The target is a DUF4352 domain-containing protein from Brumimicrobium, possibly a single domain of it: MNKLLTLSIMILFSLGLNAQQPVISDTDGKLQYEAIVKDKKDKKNDVFFKFYEVKVKNISNETVTFTPVLNYINNNGQAVNSSNHDGVKPITLAPGESIGGHQENTPGLYLFKEFMVGNSGKKASDASNSLKSITINY

The starting binder is a nanobody: QVQLVESGGGLVQPGGSLRLSCAASGFTISYPYMTWVRQAPGKGPEWIAVIFWEGTTGRTDSTKGRFTISRDNAKNTLYLQMTSLKPEDTALYYCAKETSPISDELYRGPGTQVTVSS

Backbone model:
Amino acid sequence: MNKLLTLSIMILFSLGLNAQQPVISDTDGKLQYEAIVKDKKDKKNDVFFKFYEVKVKNISNETVTFTPVLNYINNNGQAVNSSNHDGVKPITLAPGESIGGHQENTPGLYLFKEFMVGNSGKKASDASNSLKSITINY
Amino acid sequence: QVQLVESGGGLVQPGGSLRLSCAASGFTISYPYMTWVRQAPGKGPEWIAVIFWEGTTGRTDSTKGRFTISRDNAKNTLYLQMTSLKPEDTALYYCAKETSPISDELYRGPGTQVTVSS
């Protein structure tokens, strides 16, 4: 009895450290790309939302120039994409180079998802985006 | 040098409308997002609306669709269109920027006062 309790405690601790799982993880043989849902919690300004963070890695042995296109369903239920959004420009990566993640503010690699409920007493808005796929334009 | 300057506040009667402006310099307002926040005397800050680089907007339920955030990227200027104003909308309104969606750093302007009373 006591040994089963001890093992259960250790298992629960290990399981509580689950890694963040991407909602998109794919490759076209040159680039490897993934999207992860992240939280923004700014209690000072009462701002709480989720967003998609996109990261791209050049897994080829060549320099690659591309434009990422985020395909998503907007707040009105319409299928739209990021190709004509402000600031989106072709990206060039050397072999093995990555772009995206928390250190880089690159247009086309972030997408608002939804407001969070309950953290500030603010009710959830109906505003949301649902990322469906990432297309790479060369 | 990053600078935000709000304008367009003032005294207005209940049911009135105002358009607030936030002129930005030293950075591009479209990325990653901009926000409007208000603070009434003796209360904590309350976010009003947000606009992301891709044009997606969000707004608080407390304004019930009476406020609309927009921007003009060519003028590097953020707007808040307020309609059907109520006395409870009386507050200091300021725009704010984050350095990225994952940063907690905040930069804001001095704000513009909105006072709604008869």
């Amino acid at each position: 009895m006591n040994k089963l309790l001890t093992l259960s405690i250790m298992i629960l601790f290990s399981l509580g450290l689950n890694a963040q799982q991407p909602v998109i993880s794919d490759t076209d043989g040159k680039l490897q790309y993934e999207a992860i849902v992240k939280d923004k919690k700014d209690k000072k300004n009462d701002v709480f939302f989720k967003f998609y963070e996109v990261k791209v890695k050049n897994i080829s042995n060549e320099t690659v120039t591309f434009t990422p296109v985020l395909n998503y369903i907007n707040n009105n239920g319409q299928a739209v994409n990021s190709s004509n959004h402000d600031g989106v420009k072709p990206i060039t990566l050397a072999p093995g180079e990555s772009i995206g993640g928390h250190q880089e503010n690159t247009p086309g690699l972030y997408l608002f998802k939804e407001f969070m409920v309950g953290n500030s007493g603010k009710k959830a808005s109906d505003a949301s985006n649902s990322l469906k796929s990432i297309t790479i334009n060369y | 040098q990053v600078q935000l300057v709000e304008s367009g506040g003032g005294l207005v009667q209940p049911g009135g409308s105002l358009r607030l402006s936030c002129a930005a310099s030293g950075f591009t307002i479209s990325y990653p997002y901009m926000t409007w926040v208000r603070q009434a005397p003796g209360k904590g800050p309350e976010w009003i609306a947000v606009i992301f680089w891709e044009g997606t907007t969000g707004r608080t339920d407390s304004t019930k669709g009476r406020f609309t955030i927009s921007r003009d990227n060519a003028k590097n200027t953020l707007y808040l269109q307020m309609t059907s104003l109520k006395p409870e909308d009386t507050a200091l309104y300021y725009c704010a920027k984050e350095t990225s969606p994952i940063s907690d750093e905040l930069y804001r302007g001095p704000g513009t006062q909105v006072t709604v009373s008869s």

The site spans several target strands and their adjoining loops. It offers aromatic residues (Phe49, Phe51, Tyr110, Phe112 and Phe115) alongside charged and polar ones, including Lys40, Asp42, Lys44, His85 and His102. The nanobody meets it with its three binding loops, CDR1 to CDR3, and part of its framework. Numbering is sequential along each chain and follows no antibody scheme. Every structure and binding outcome here comes from prediction, not measurement.

Each candidate is compared with the baseline, the best design so far. The first changes tryptophan 53 to proline in CDR2, where the indole rests against target His85, Gly108 and Tyr110. It scores about level with the baseline and is set aside. Proline keeps only the Tyr110 contact, but the pose shifts and binder Phe52 also reaches that ring, which may offset the loss.

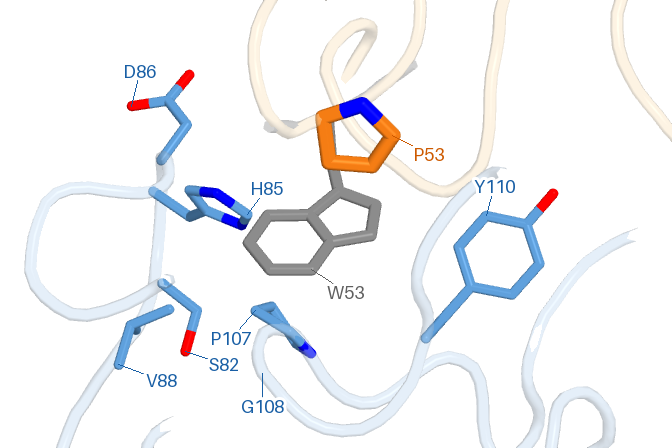
Tryptophan 53 to proline, with the old side chain in gray, the new in orange, and target residues including His85, Gly108 and Tyr110 in blue. Each close-up shows one of several predicted models, with close polar atoms joined by dashes; the discussion ignores those that don't recur across predictions.

In CDR3, proline 101 to phenylalanine replaces a residue lying against target Phe51 and Tyr110. The candidate is predicted to bind far better and becomes the baseline. Phenylalanine keeps both partners and adds target Phe49, so its larger, flat ring probably fills this aromatic patch more completely.

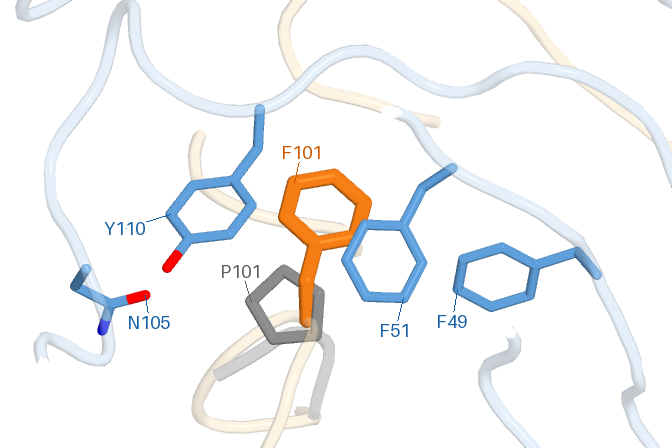
Proline 101 to phenylalanine, with target Phe49, Phe51 and Tyr110.

Serine 103 to phenylalanine alters a CDR3 residue whose backbone hydrogen-bonds to target Lys40. Predicted binding is essentially unchanged, and the baseline stands. The bond persists and the ring finds no partner, as one might expect of a position that works through its main chain.

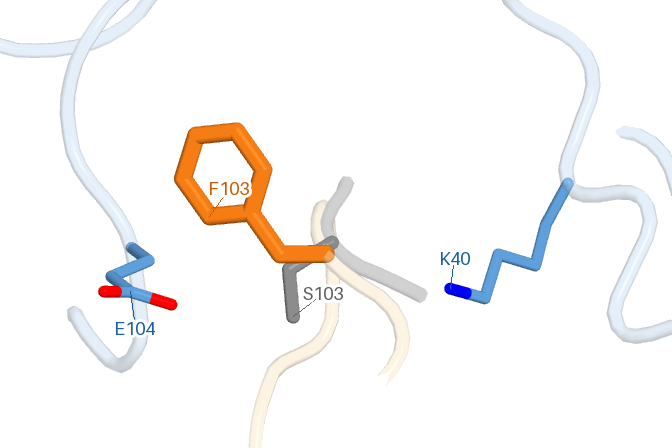
Serine 103 to phenylalanine, with target Lys40 and Glu104.

The next mutation, threonine 56 to isoleucine, falls where CDR2 touches target Phe112. It scores much like the baseline and is not kept. Isoleucine holds that contact and extends to target Ala127 and Ser128, but touching these small residues apparently adds little.

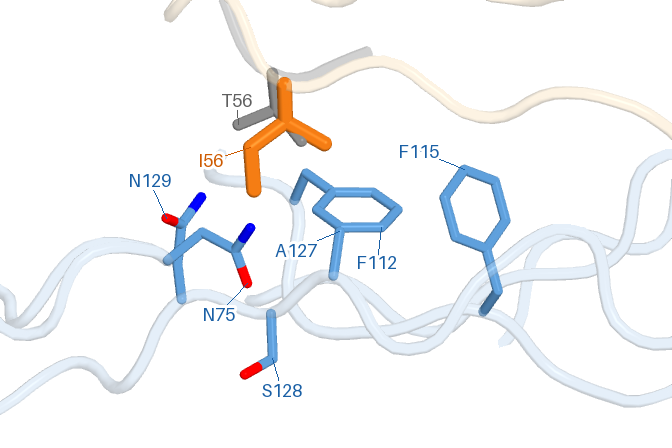
Threonine 56 to isoleucine, with target Phe112, Ala127 and Ser128.

Glycine 58 to lysine adds a side chain where CDR2 only grazes target Phe115, Ala124 and Ser125. The mutation is predicted to impair binding and is dropped. Lysine lies against Phe115 and forms a salt bridge with target Asp126, while binder Trp47 loses target Ala124. The new contacts may not repay the cost of ordering a long side chain and stripping water from its charge.

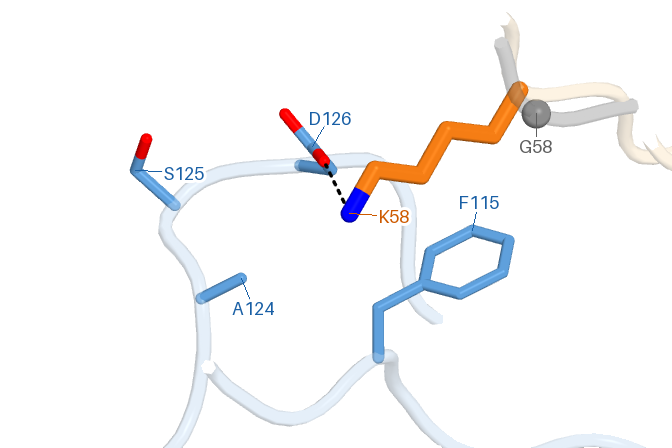
Glycine 58 to lysine, with target Phe115, Ala124 and Asp126.

Another candidate combines valine 50 to leucine with threonine 56 to histidine, at CDR2 positions that touch target Phe115 and Phe112, respectively. It scores far below the baseline and is discarded. Both contacts survive, and histidine also reaches target Asn75 and Ala127, so the contacts do not explain the drop. Neither mutation can be blamed alone.

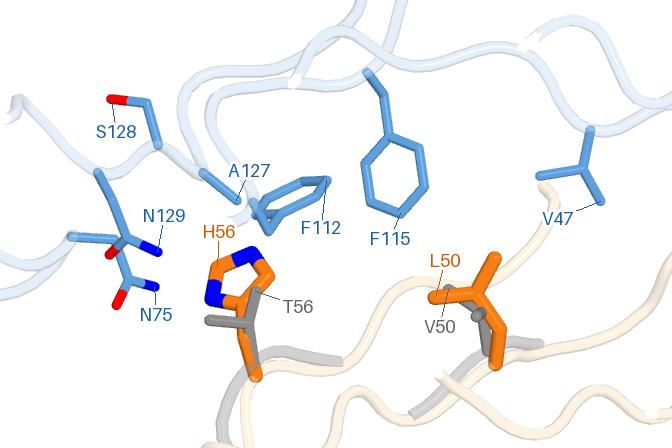
Valine 50 to leucine and threonine 56 to histidine, with target Asn75, Phe112 and Phe115.

Tyrosine 31 to leucine is paired with threonine 56 to glutamine. The CDR1 tyrosine lies along target Asn105, Thr106 and Pro107, and the threonine meets target Phe112. This pair is predicted to bind far worse and is not carried forward. The complex cannot be modelled reliably, so its new contacts are unknown. Loss of the broad tyrosine ring is a plausible cause, but the glutamine may also be responsible.

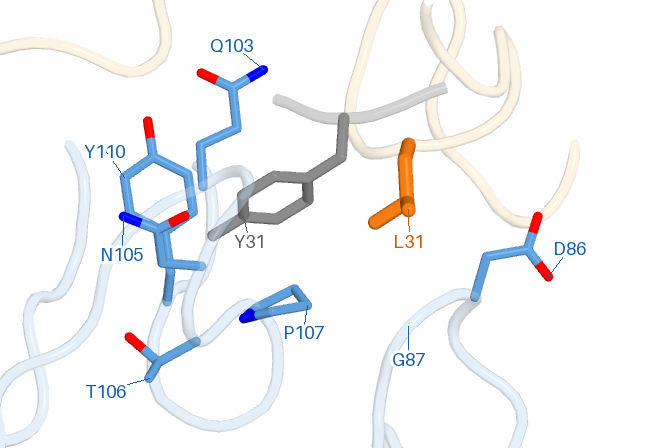
Tyrosine 31 to leucine, with target Asn105, Thr106 and Pro107.

Serine 100 to arginine changes a CDR3 residue that sits against target Glu104. The mutation is predicted to diminish binding, leaving the baseline in place. Arginine only brushes target His102 and Glu104, forming no salt bridge, and binder Glu98 loses its packing against target Lys40. The long side chain may disturb the loop.

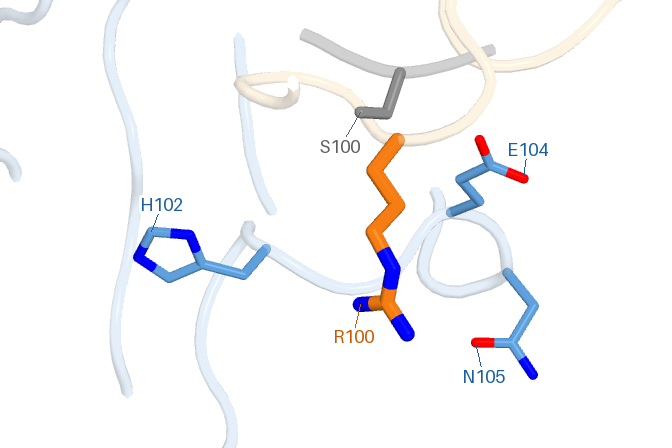
Serine 100 to arginine, with target His102 and Glu104.

Isoleucine 102 to aspartate puts a charge where CDR3 contacts target Phe51 and Gly101. The candidate scores on a par with the baseline, which is retained. Aspartate meets target His102 instead, while target Lys40 trades a salt bridge with binder Asp104 for a hydrogen bond to the backbone of binder Phe101. These changes may roughly cancel.

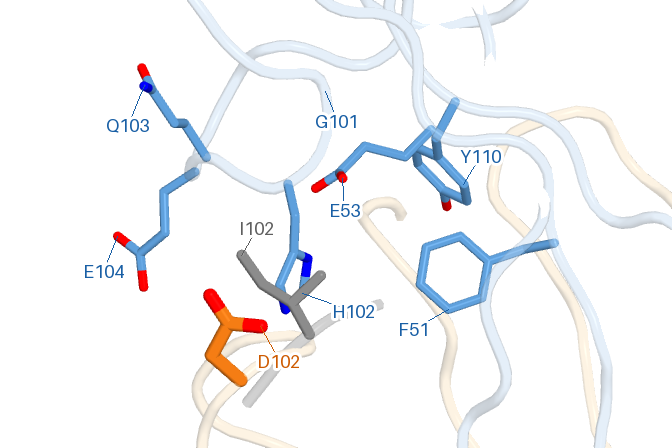
Isoleucine 102 to aspartate, with target Phe51, Gly101 and His102.

Serine 100 to aspartate revisits the position beside target Glu104. Predicted binding holds about steady, and the serine stays. Aspartate settles against target His102. Since a short acid is tolerated near Glu104 and arginine is disfavored, size may matter more here than charge pairing.

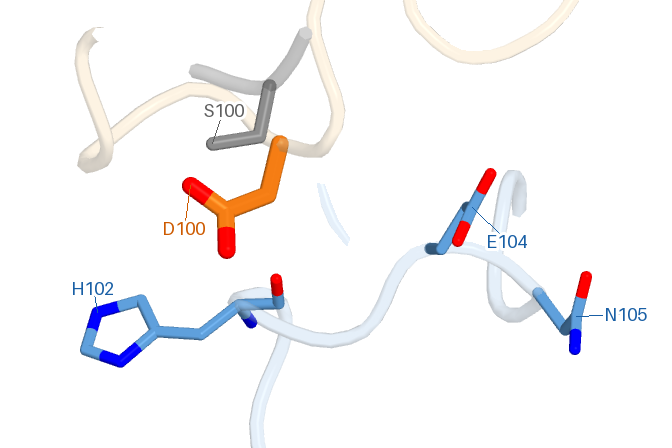
Serine 100 to aspartate, with target His102, Glu104 and Asn105.

Phenylalanine 52 to tyrosine adds a hydroxyl to a CDR2 ring nestled among target Phe49, Phe112 and Phe115. The candidate scores far below the baseline and is rejected. No dependable binding arrangement emerges. A likely explanation is that this nonpolar cluster offers the hydroxyl neither room nor a hydrogen-bond partner.

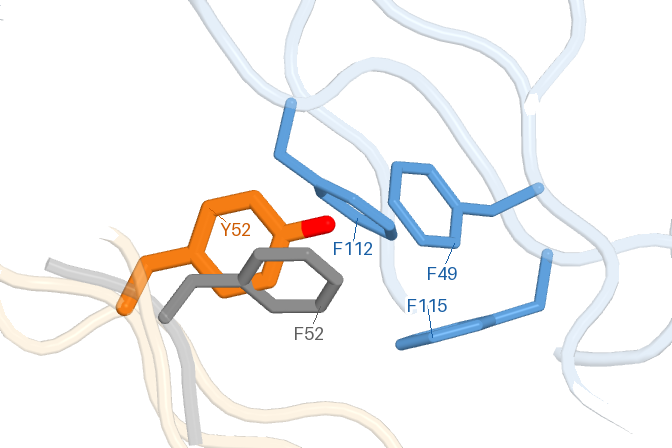
Phenylalanine 52 to tyrosine, with target Phe49, Phe112 and Phe115.

Also in CDR2, glutamate 54 to asparagine replaces a residue that touches target His85 and Leu111 and hydrogen-bonds to target Asn129 and the backbone of Phe112. This mutation is predicted to impair binding severely, so glutamate is kept. The modelled placement is too uncertain to yield contacts, but a shorter, neutral side chain probably cannot reproduce the carboxylate's bonds.

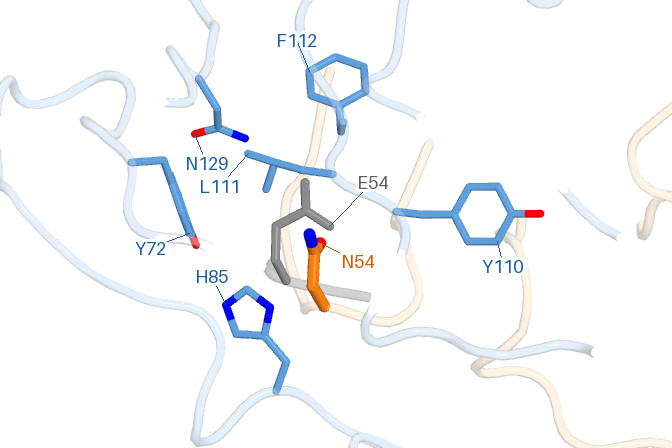
Glutamate 54 to asparagine, with target His85, Leu111, Phe112 and Asn129.

Leucine 106 to serine shrinks a CDR3 residue that leans on target Lys44. It is predicted to improve binding and joins Phe101 in the baseline. Serine scarcely reaches the lysine. Elsewhere, binder Trp53 gains contact with target Asp86 and Gly108, including a hydrogen bond to the Asp86 backbone, while binder Asn73 loses its bond to Asp86. A small polar residue may suit the charged surroundings, or the benefit may be indirect.

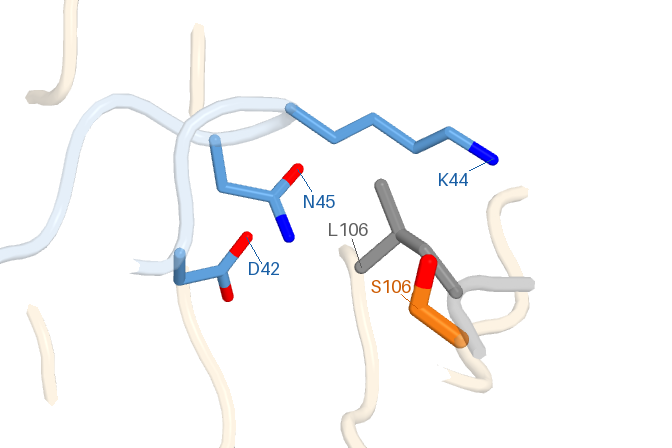
Leucine 106 to serine, with target Asp42, Lys44 and Asn45.

Proline 32 to lysine in CDR1 comes together with glutamate 98 to aspartate in CDR3. The proline has no consistent target contact, while the glutamate forms a salt bridge with target Lys40 but lies near the like charge of target Asp42. The candidate scores above the baseline, and both mutations are carried forward. Lys32 only skims target Glu104, and Asp98 hardly meets Asp42. The pose shifts, however, taking binder Trp53 away from target His85 and onto Phe49 and Phe51. That aromatic packing may explain the gain, though this comparison cannot separate the mutations.

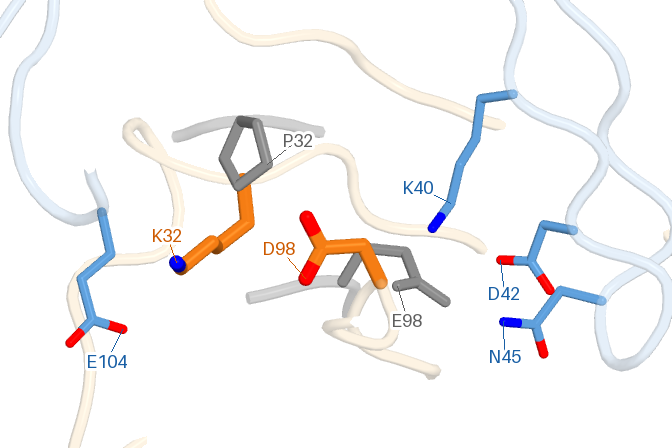
Proline 32 to lysine and glutamate 98 to aspartate, with target Lys40, Asp42 and Glu104.

Tryptophan 53 to proline is now made in this baseline, where the indole touches target Phe49, Phe51, Tyr110, Leu111 and Phe112. The candidate is predicted to bind worse, and tryptophan remains. Proline again retains only Tyr110. The same mutation was neutral in the starting design, probably because the indole had less packing to lose in that pose.

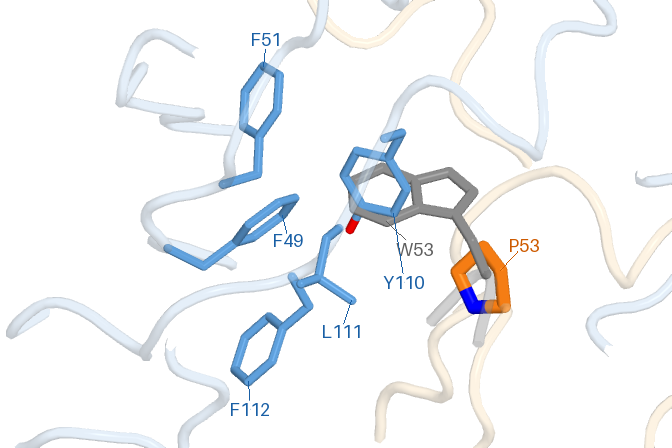
Tryptophan 53 to proline, with target Phe49, Phe51, Tyr110 and Phe112.

Aspartate 98 to glutamate restores the original CDR3 residue at a position now in faint contact with target Asp42. The reversal is predicted to boost binding and is adopted. Glutamate hydrogen-bonds to target His102, presumably helped by its extra reach. Binder Trp53 also gains His102, and the backbone of binder Thr99 bonds to Asp42. With position 98 restored, Lys32 is all that remains of the earlier pair, which points to it as the useful member.

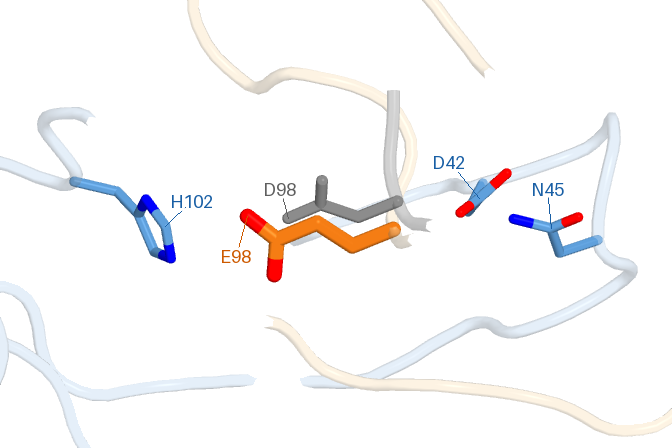
Aspartate 98 to glutamate, with target Asp42, Asn45 and His102.

Phenylalanine 101 to histidine changes the CDR3 ring that now rests on target Lys40, Phe51 and His102. The candidate scores below the baseline and is not kept. Histidine makes no lasting target contact, and the backbone of binder Ser100 loses its bond to Lys40. Together with the proline comparison, this suggests a preference for a large nonpolar ring.

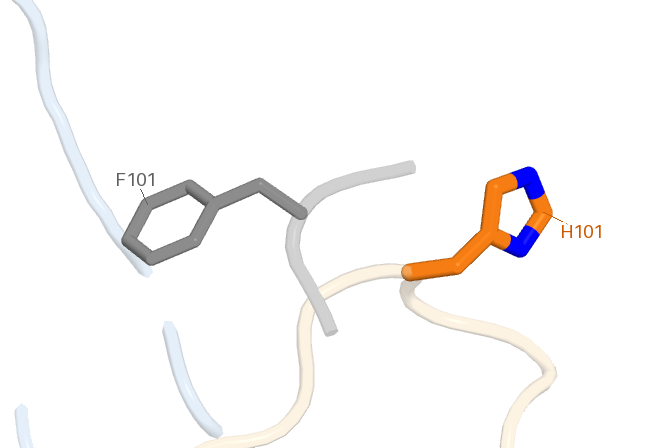
Phenylalanine 101 to histidine, with the old binder laid onto the new pose and no target residue near enough to draw.

The best design overall carries proline 32 to lysine, proline 101 to phenylalanine and leucine 106 to serine, and is predicted to bind far better than the start, with a confidently modelled interface: QVQLVESGGGLVQPGGSLRLSCAASGFTISYKYMTWVRQAPGKGPEWIAVIFWEGTTGRTDSTKGRFTISRDNAKNTLYLQMTSLKPEDTALYYCAKETSFISDESYRGPGTQVTVSS

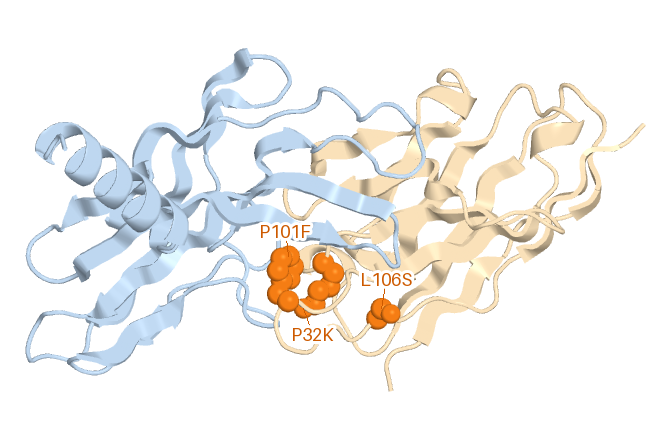
The whole final complex, with the target in pale blue, the binder in pale orange and the side chains that differ from the start as orange spheres.

Against this target, the predictions favor an aromatic core in which binder Phe52, Trp53 and Phe101 together cover target Phe49, Phe51, Tyr110, Phe112 and Phe115. Around that core they favor long acidic side chains, with binder Glu54 reaching target Asn129 and binder Glu98 reaching target His102. Lysine at binder position 32 and serine at 106 are preferred despite little direct contact, perhaps for their effect on the pose. Binder positions 56, 100, 102 and 103 each tolerate a substitution without gain, at least before the pose shifts.

In the binder, the predictions argue against a hydroxyl on ring 52, asparagine at 54, proline or histidine at 101, and long positive side chains at 58 or 100. In the final pose they also disfavor proline at 53 and aspartate at 98. Tyr31, Val50 and Thr56 are safest left in place, although the evidence against changing them comes only from paired mutations.